Student: The target is a type II toxin-antitoxin system RelE/ParE family toxin from Pseudomonadota.

Target sequence: MPNLTFTERAQADMLQAWLYIADENLAAADGVLAAIERDAGALLLQPLMGRTRPELGRLVRSWPTSTPYILYYVSEKAGITVLRVLHHARDVRLASFDQ

Starting nanobody, numbered sequentially along the chain: QVQLVESGGGLVQPGGSLRLSCAASGSTSGILIRGWYRQAPGKQRELVAHITRNGRIKYADSVKGRFTISRDNAKNTVYLQMNSLKPEDTAVYYCNERNLLRFLSSGGSLEGYQSWGQGTQVTVSS

Predicted starting complex, target first:
């Protein structure tokens, strides 16, 4: 069965997102985590739908979530691996996309 | 899985003090927030205090100024110092943790997000 995996860096991204939002609204912070995970799960059903991003790395794709955050991932035989979860306003040219 | 173990409850006179401890087993890497909740007989469980990973603290109005939440990251332990105790503080006190890694490993379940301790009884009585 296809797997959804978040790298340590993607997990740190999600933790930072939660902490940023939770300063103002704990329920909203939880909601953003739930929406990101739900959208990543839906992407697992159609993993090649994300926009190819060869400038960020071989096989890297991006998928905008229903939140202000974008998933950066690779599609593999066993499923998808989310490499980063970054706010859409962030300059991704400065971010690392290594696992 | 994380296990949360509370200690420090007991019987105390009004105006007295108790210090609750919550020791956690397991990794600290996914912790979002830890806190204390309490449940008196016939009442719903309510927040007492919480502390986020980056140190932001919130107290229920009914305990503000009397209770202090703190943590020792080296011991993976959260404390609740309870001063000026009143009969209204009588309840079972529960430690709670919300954890990103458990959230992800449970497939995005908000039930899997949280872990609860067994509870420790605090009784404030003459």
């Amino acid at each position: 069965m296809p797997n959804l995996t978040f790298t340590e860096r993607a997990q740190a991204d999600m933790l930072q997102a939660w902490l940023y939002i939770a300063d103002e609204n704990l329920a909203a912070a939880d909601g953003v985590l739930a929406a990101i995970e739900r959208d990543a799960g839906a992407l697992l059903l159609q993993p090649l739908m994300g926009r190819t991003r060869p400038e960020l790395g071989r096989l890297v794709r991006s998928w905008p979530t229903s939140t202000p955050y974008i998933l950066y991932y690779v599609s593999e035989k066993a499923g998808i691996t989310v490499l980063r979860v970054l706010h859409h306003a962030r300059d991704v040219r400065l971010a690392s996309f290594d696992q | 899985q994380v296990q949360l173990v509370e200690s420090g409850g007991g019987l105390v006179q009004p105006g007295g003090s108790l210090r609750l401890s919550c020791a956690a087993s397991g990794s600290t890497s996914g912790i979002l927030i830890r806190g204390w909740y309490r449940q008196a007989p016939g009442k719903q469980r309510e927040l007492v205090a919480h502390i986020t990973r980056n140190g932001r603290i919130k107290y229920a109005d009914s305990v503000k100024g009397r209770f202090t939440i703190s943590r020792d990251n080296a011991k993976n332990t959260v404390y609740l110092q309870m001063n000026s105790l009143k009969p209204e503080d009588t309840a079972v006190y529960y430690c709670n943790e919300r954890n990103l890694l458990r959230f992800l490993s449970s497939g995005g379940s908000l039930e899997g997000y949280q872990s609860w301790g067994q509870g420790t009884q605090v009784t404030v009585s003459s």

Tutor: All structures and outcomes here are computational predictions, not measurements.

Student: In the first round, does S29E/L100S improve complementarity with the target?

Tutor: No, predicted binding worsens sharply. In the starting design, our reference, CDR3's Leu100 nestles against target Gln11, Met14, Leu15 and Leu33, while CDR1's Ser29 only grazes Leu15. The variant cannot be placed reliably. Losing leucine from that largely nonpolar patch is a plausible cause, but the substitutions aren't tested separately.

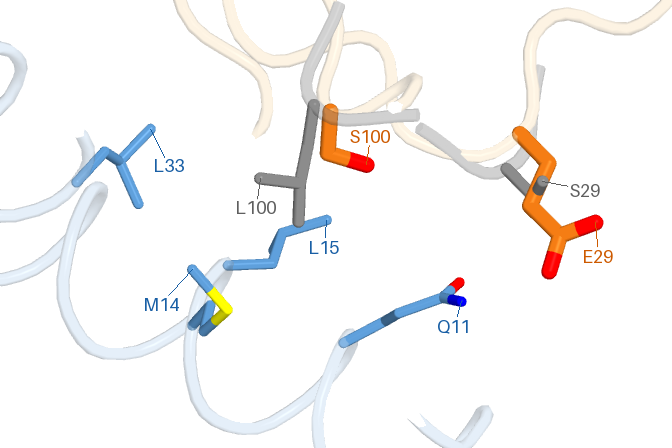
S29E/L100S overlaid on the earlier pose, with old side chains gray, new ones orange, and target Gln11, Met14, Leu15 and Leu33 blue. These views use one predicted model apiece and draw its polar contacts as dashes; the discussion ignores those that don't recur across predictions.

Student: Does G107V improve binding?

Tutor: No, it makes predicted binding worse. CDR3's Gly107 brushes target Glu37, whereas valine finds no lasting partner. The pose moves: binder Ile31 and Ile33 reach target Leu15, but Leu32 leaves target Trp18 and Ile33 leaves Leu26. The loop may need glycine's flexibility.

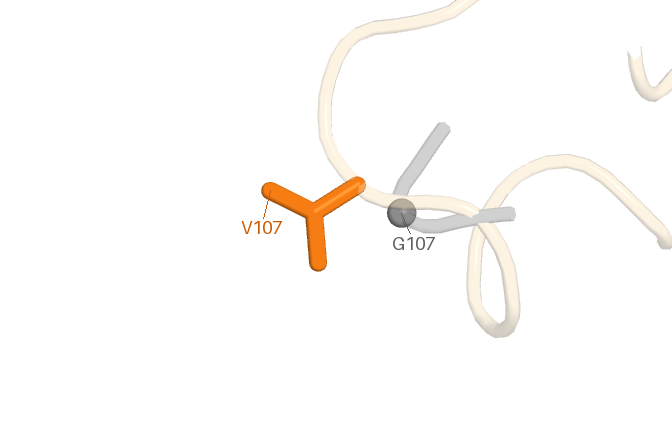
G107V, with the old binder overlaid on the new pose and no target residue close enough to show.

Student: What does R56P/L101F do to binding?

Tutor: It weakens predicted binding. CDR2's Arg56 forms a salt bridge with target Asp23; proline cannot, and rests on Leu19 instead. In CDR3, Phe101 adds target Phe6 and Met14 to leucine's Gln11 contact, but the pose shifts much as before. The lost contacts may outweigh that extra packing.

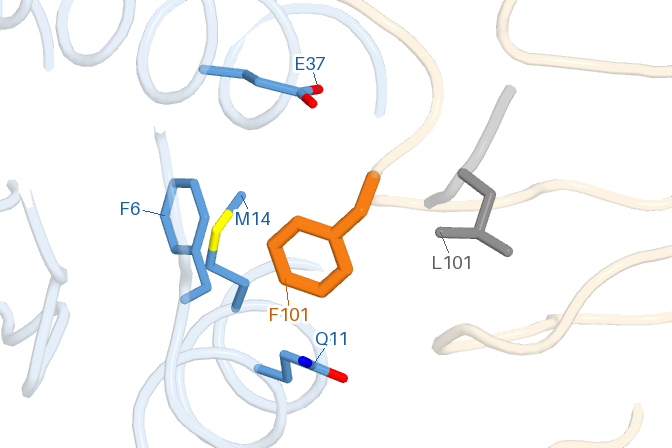
L101F near target Phe6, Gln11, Met14 and Glu37, with the old binder overlaid on the new pose.

Student: Quick question: does Y113D make the nanobody bind better?

Tutor: No, it is predicted to bind far worse. CDR3's Tyr113 hydrogen-bonds to target Asp30, and with aspartate there, no dependable pose emerges. Placing one negative charge near another probably causes repulsion, on top of removing the ring's bulk.

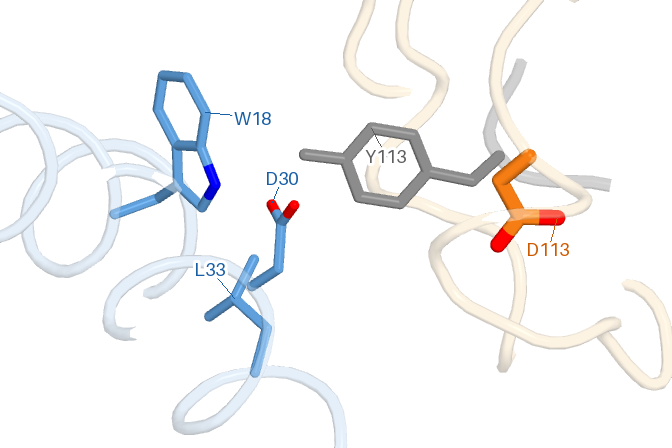
Y113D beside target Trp18, Asp30 and Leu33.

Student: Does I33M confer improved recognition of the target?

Tutor: Yes, predicted recognition improves. In CDR1, methionine keeps isoleucine's contacts with target Trp18 and Leu26, and neighboring Leu32 now also reaches target Leu15. A flexible, unbranched side chain may let the loop settle more closely on this hydrophobic surface. This becomes the reference.

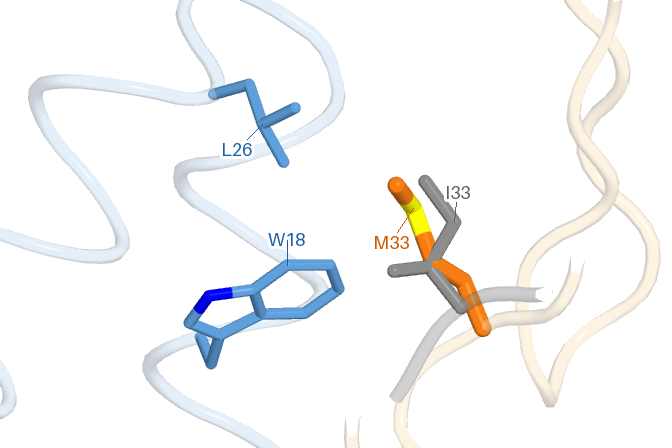
I33M beside target Trp18 and Leu26.

Student: Is the L104S/G107Y variant worse at binding than the reference?

Tutor: Yes, much worse in the prediction. CDR3's Leu104 lies against target Phe6 and Gln11, with Gly107 skimming Glu37, and the variant has no trustworthy placement. Serine gives up nonpolar bulk while tyrosine replaces a flexible glycine; either could be responsible.

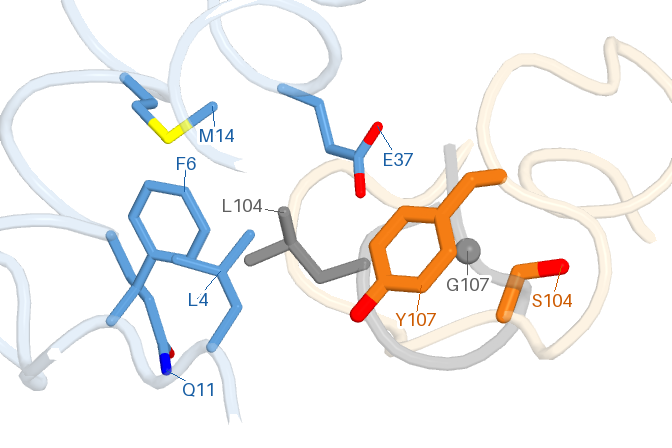
L104S/G107Y overlaid on the earlier pose, near target Leu4, Phe6, Gln11, Met14 and Glu37.

Student: Does L110K improve complementarity at the interface?

Tutor: No, modelled binding worsens. CDR3's Leu110 rests against target Asp30. Lysine might seem a natural partner for that acid, but it holds no stable contact, and binder Arg53 loses target Leu19. New contacts, including a hydrogen bond from binder Tyr113 to target Trp18, don't compensate. A nearby opposite charge doesn't guarantee a salt bridge.

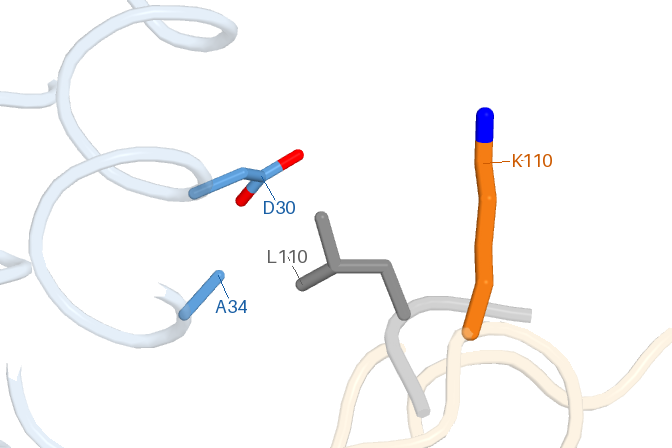
L110K beside target Asp30 and Ala34.

Student: Does L32F/L100K improve binding?

Tutor: No, it makes predicted binding far worse. Binder Leu32 covers target Leu15 and Trp18, and Leu100 sits among Gln11, Met14, Leu15 and Leu33. The variant yields no credible pose. Burying lysine's charge there would be costly, though the larger ring at 32 may also interfere.

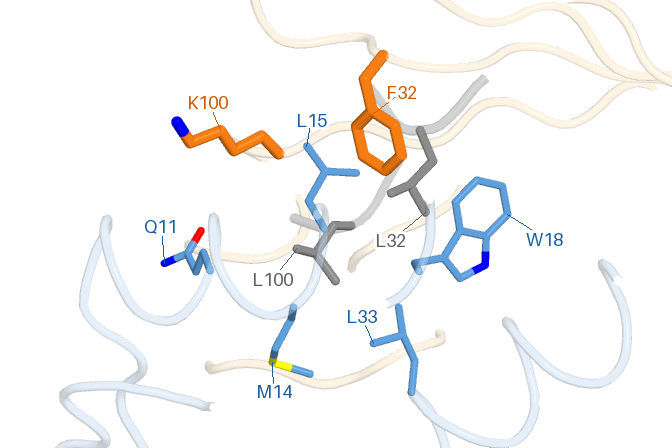
L32F/L100K among target Gln11, Met14, Leu15, Trp18 and Leu33.

Student: What does F103L do to binding?

Tutor: It weakens computed binding. CDR3's Phe103 spans target Leu33, Ala34 and Glu37, while leucine reaches only the first two. Binder Leu104 picks up Glu37, but Leu100 loses target Leu15 and Leu33. The ring may help seat the surrounding loop.

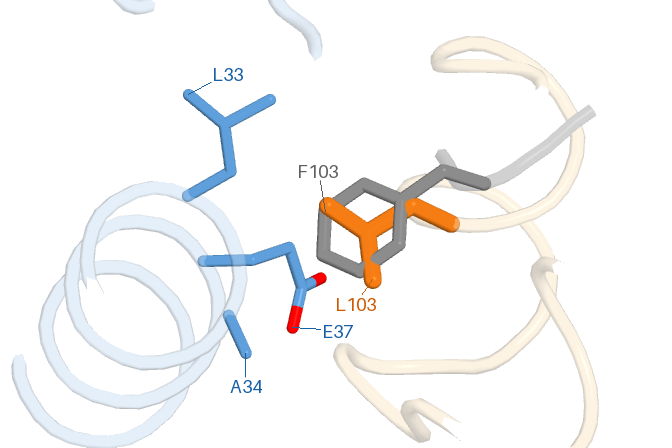
F103L beside target Leu33, Ala34 and Glu37.

Student: Does L104F/Y113L make the nanobody bind better?

Tutor: Yes, predicted binding goes up. Phe104 keeps target Phe6 and Gln11 and adds Met14. Leu113 gives up tyrosine's hydrogen bond to target Asp30, but still lies against it and adds Leu33. Binder Thr52 and Arg98 also reach target Trp18, while Arg53 and Leu101 each lose a contact. Broader nonpolar packing probably helps, though neither substitution can take sole credit. Both join Met33 in the new reference.

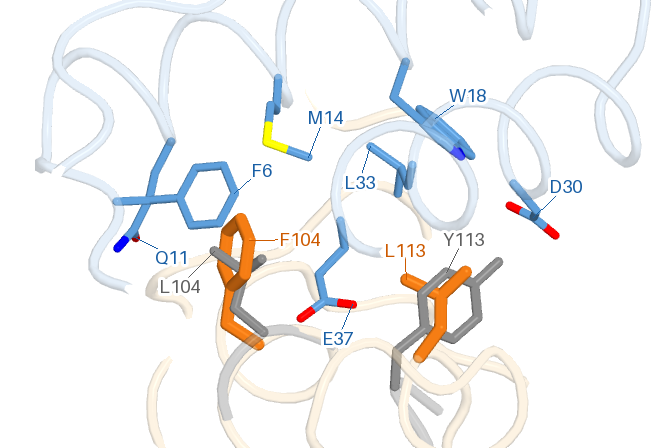
L104F/Y113L among target Phe6, Gln11, Met14, Trp18, Asp30, Leu33 and Glu37.

Student: Does F104W confer improved recognition?

Tutor: No, predicted recognition worsens. Tryptophan retains target Gln11 and Met14 and gains a hydrogen bond to Glu37, but loses phenylalanine's contact with Phe6. The larger ring seems to fit less well, and the added bond doesn't make up for it.

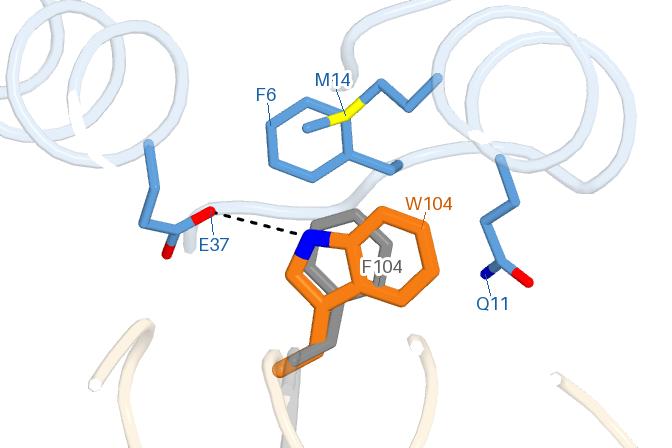
F104W beside target Phe6, Gln11, Met14 and Glu37.

Student: Is L32W/R56G worse at binding than the reference?

Tutor: Yes, it is predicted to be far worse. Neither new residue keeps hold of the target, so Leu32's packing on target Leu15 and Trp18 disappears along with Arg56's salt bridge to Asp23. CDR2's Thr52, Arg53 and Asn54 lose contacts too. Tryptophan may be too bulky, but the missing charge pair could matter as much.

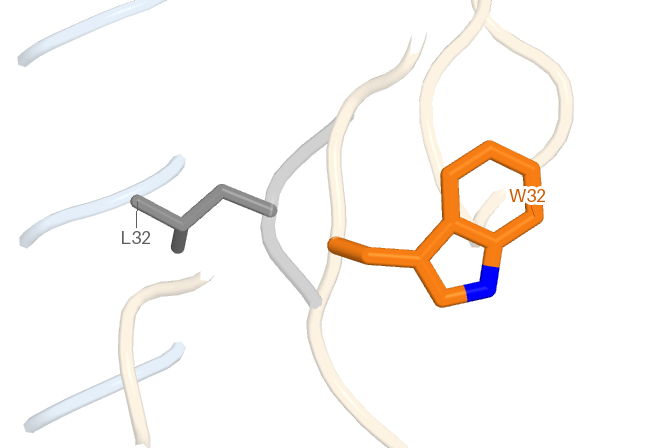
L32W, with the old binder overlaid on the new pose and no target residue near enough to draw.

Student: Does L110F improve complementarity?

Tutor: No, predicted binding worsens greatly. Phenylalanine touches target Asp30 and Ala34, just as leucine does in the reference. Elsewhere, binder Arg98 loses target Trp18 and Leu113 loses Leu33. The ring may crowd its neighbors, but the contacts don't fully explain so large a drop.

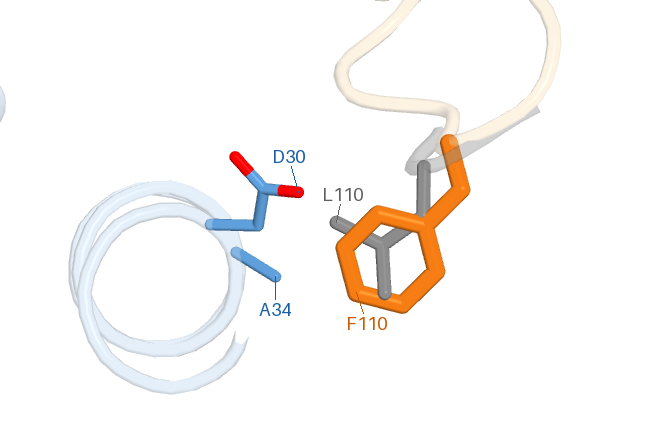
L110F beside target Asp30 and Ala34.

Student: Does F104T improve binding?

Tutor: No, it makes modelled binding much worse. Threonine maintains none of phenylalanine's contacts with target Phe6, Gln11 and Met14, and binder Leu113 slips off target Leu33. A short, polar side chain apparently cannot fill this site.

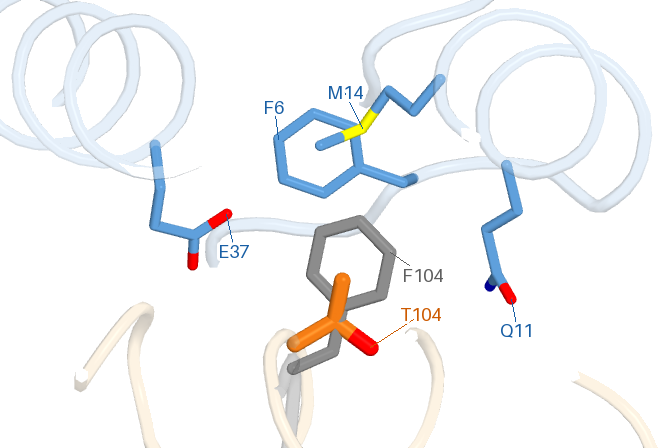
F104T near target Phe6, Gln11, Met14 and Glu37.

Student: What does F103L do to binding in the current reference?

Tutor: It again weakens predicted binding. This time leucine keeps all of phenylalanine's partners, target Leu33, Ala34 and Glu37, and binder Gly108's backbone gains a hydrogen bond to target Arg38. Yet Leu100 again loses target Leu15 and Leu33, and Leu113 loses Leu33 too. That reinforces the idea that the ring supports its neighbors' packing.

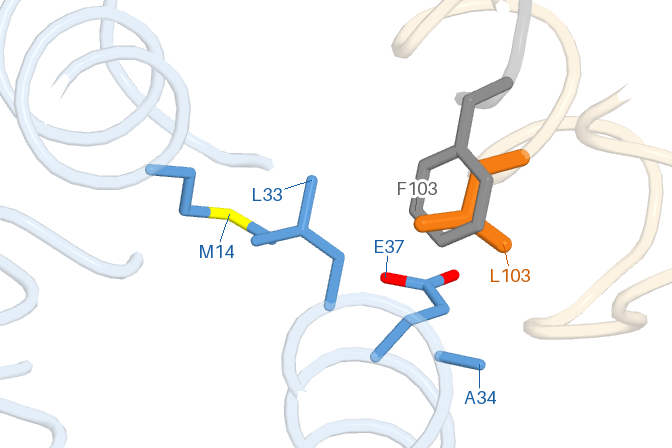
F103L near target Met14, Leu33, Ala34 and Glu37.

Student: Does L32V/L110V make the nanobody bind better?

Tutor: No, it is expected to bind far worse. Val32 still meets target Leu15 and Trp18, but Val110 loses Asp30 and only skims Ala34. Binder Thr52, Asn54 and Leu100 each shed a contact. Shortening both leucines probably loosens the fit, though their shares can't be separated.

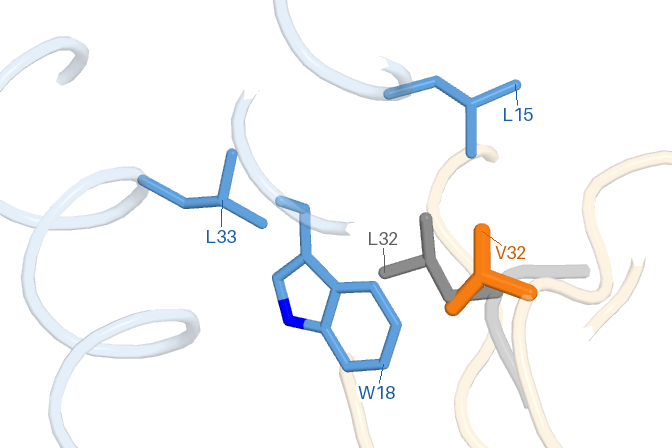
L32V beside target Leu15, Trp18 and Leu33.

Student: Does L32N/L110Y confer improved recognition?

Tutor: No, predicted recognition falls steeply. Leu32 covers target Leu15 and Trp18, and Leu110 covers Asp30 and Ala34, but the variant has no convincing pose. Asparagine brings a polar amide to a hydrophobic patch, and tyrosine puts a ring where phenylalanine already fared badly. Both may contribute.

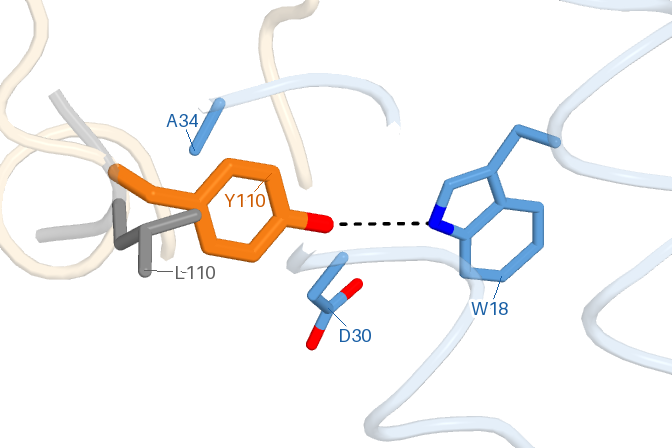
L110Y near target Trp18, Asp30 and Ala34.

Student: Is L32I worse at binding than the reference?

Tutor: No, they're comparable in the prediction. Isoleucine preserves the contacts with target Leu15 and Trp18, although binder Leu100 loses target Met14. Matching leucine's size and hydrophobicity seems sufficient. With no clear gain, the reference keeps Leu32.

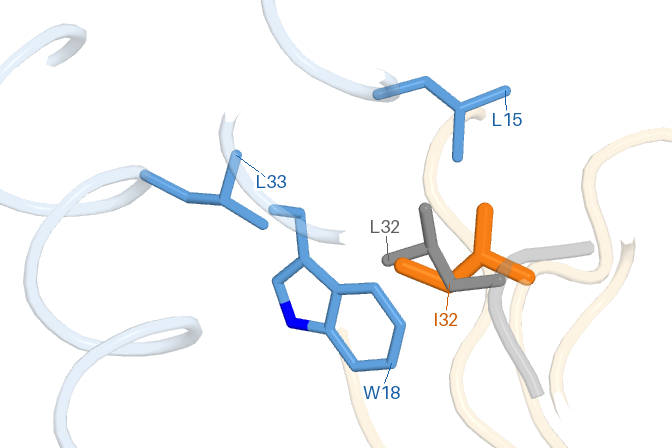
L32I beside target Leu15, Trp18 and Leu33.

Student: Does K58N/L113Y improve complementarity?

Tutor: No, predicted binding worsens markedly. Lys58, by the end of CDR2, hydrogen-bonds to the backbone of target Asp23, and the shorter asparagine makes no lasting contact. Tyr113 regains its hydrogen bond to target Asp30 and keeps Leu33, but binder Thr52 loses target Trp18 and Phe103 loses Ala34. Restoring that bond isn't enough, and either substitution could drive the decline.

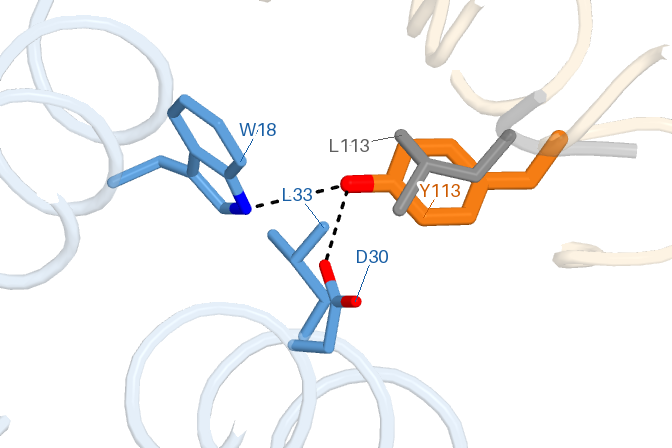
L113Y beside target Trp18, Asp30 and Leu33.

Student: Which design is best overall?

Tutor: The one carrying I33M/L104F/Y113L. It is predicted to bind far better than the starting nanobody, with a confidently modelled interface.

Final sequence: QVQLVESGGGLVQPGGSLRLSCAASGSTSGILMRGWYRQAPGKQRELVAHITRNGRIKYADSVKGRFTISRDNAKNTVYLQMNSLKPEDTAVYYCNERNLLRFFSSGGSLEGLQSWGQGTQVTVSS

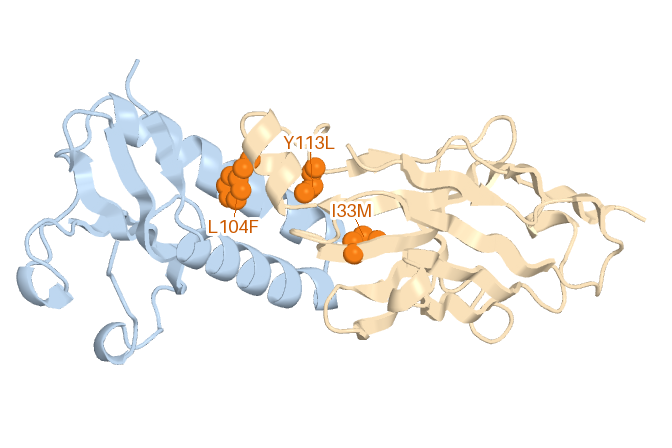
The whole final complex, with the target pale blue, the binder pale orange, and the side chains changed by I33M/L104F/Y113L as orange spheres.

Student: So what does this target want from a binder?

Tutor: The predictions favor well-fitted hydrophobic side chains across its helical surface. In CDR1, that means leucine or isoleucine at 32 against target Leu15 and Trp18, and methionine at 33 against Trp18 and Leu26. In CDR3, they favor Leu100 against target Met14, Leu15 and Leu33, Phe103 over Leu33, Ala34 and Glu37, and Phe104 against Phe6, Gln11 and Met14. Leucines at 110 and 113 cover the area around target Asp30, and glycine is preferred at 107.

Positive charges meet the target's aspartates: binder Arg98 pairs with Asp30, Arg56 pairs with Asp23, and Lys58 bonds to Asp23's backbone. Keeping them looks prudent, although Arg98 is never varied and the other two change only alongside other substitutions.

The predictions argue against small polar or charged residues at the packing positions, especially an acid facing target Asp30. Size matters in both directions: leucine appears too small at 103, while tryptophan at 104 and phenylalanine at 110 appear too large. An extra hydrogen bond is a poor trade here when it costs nonpolar packing.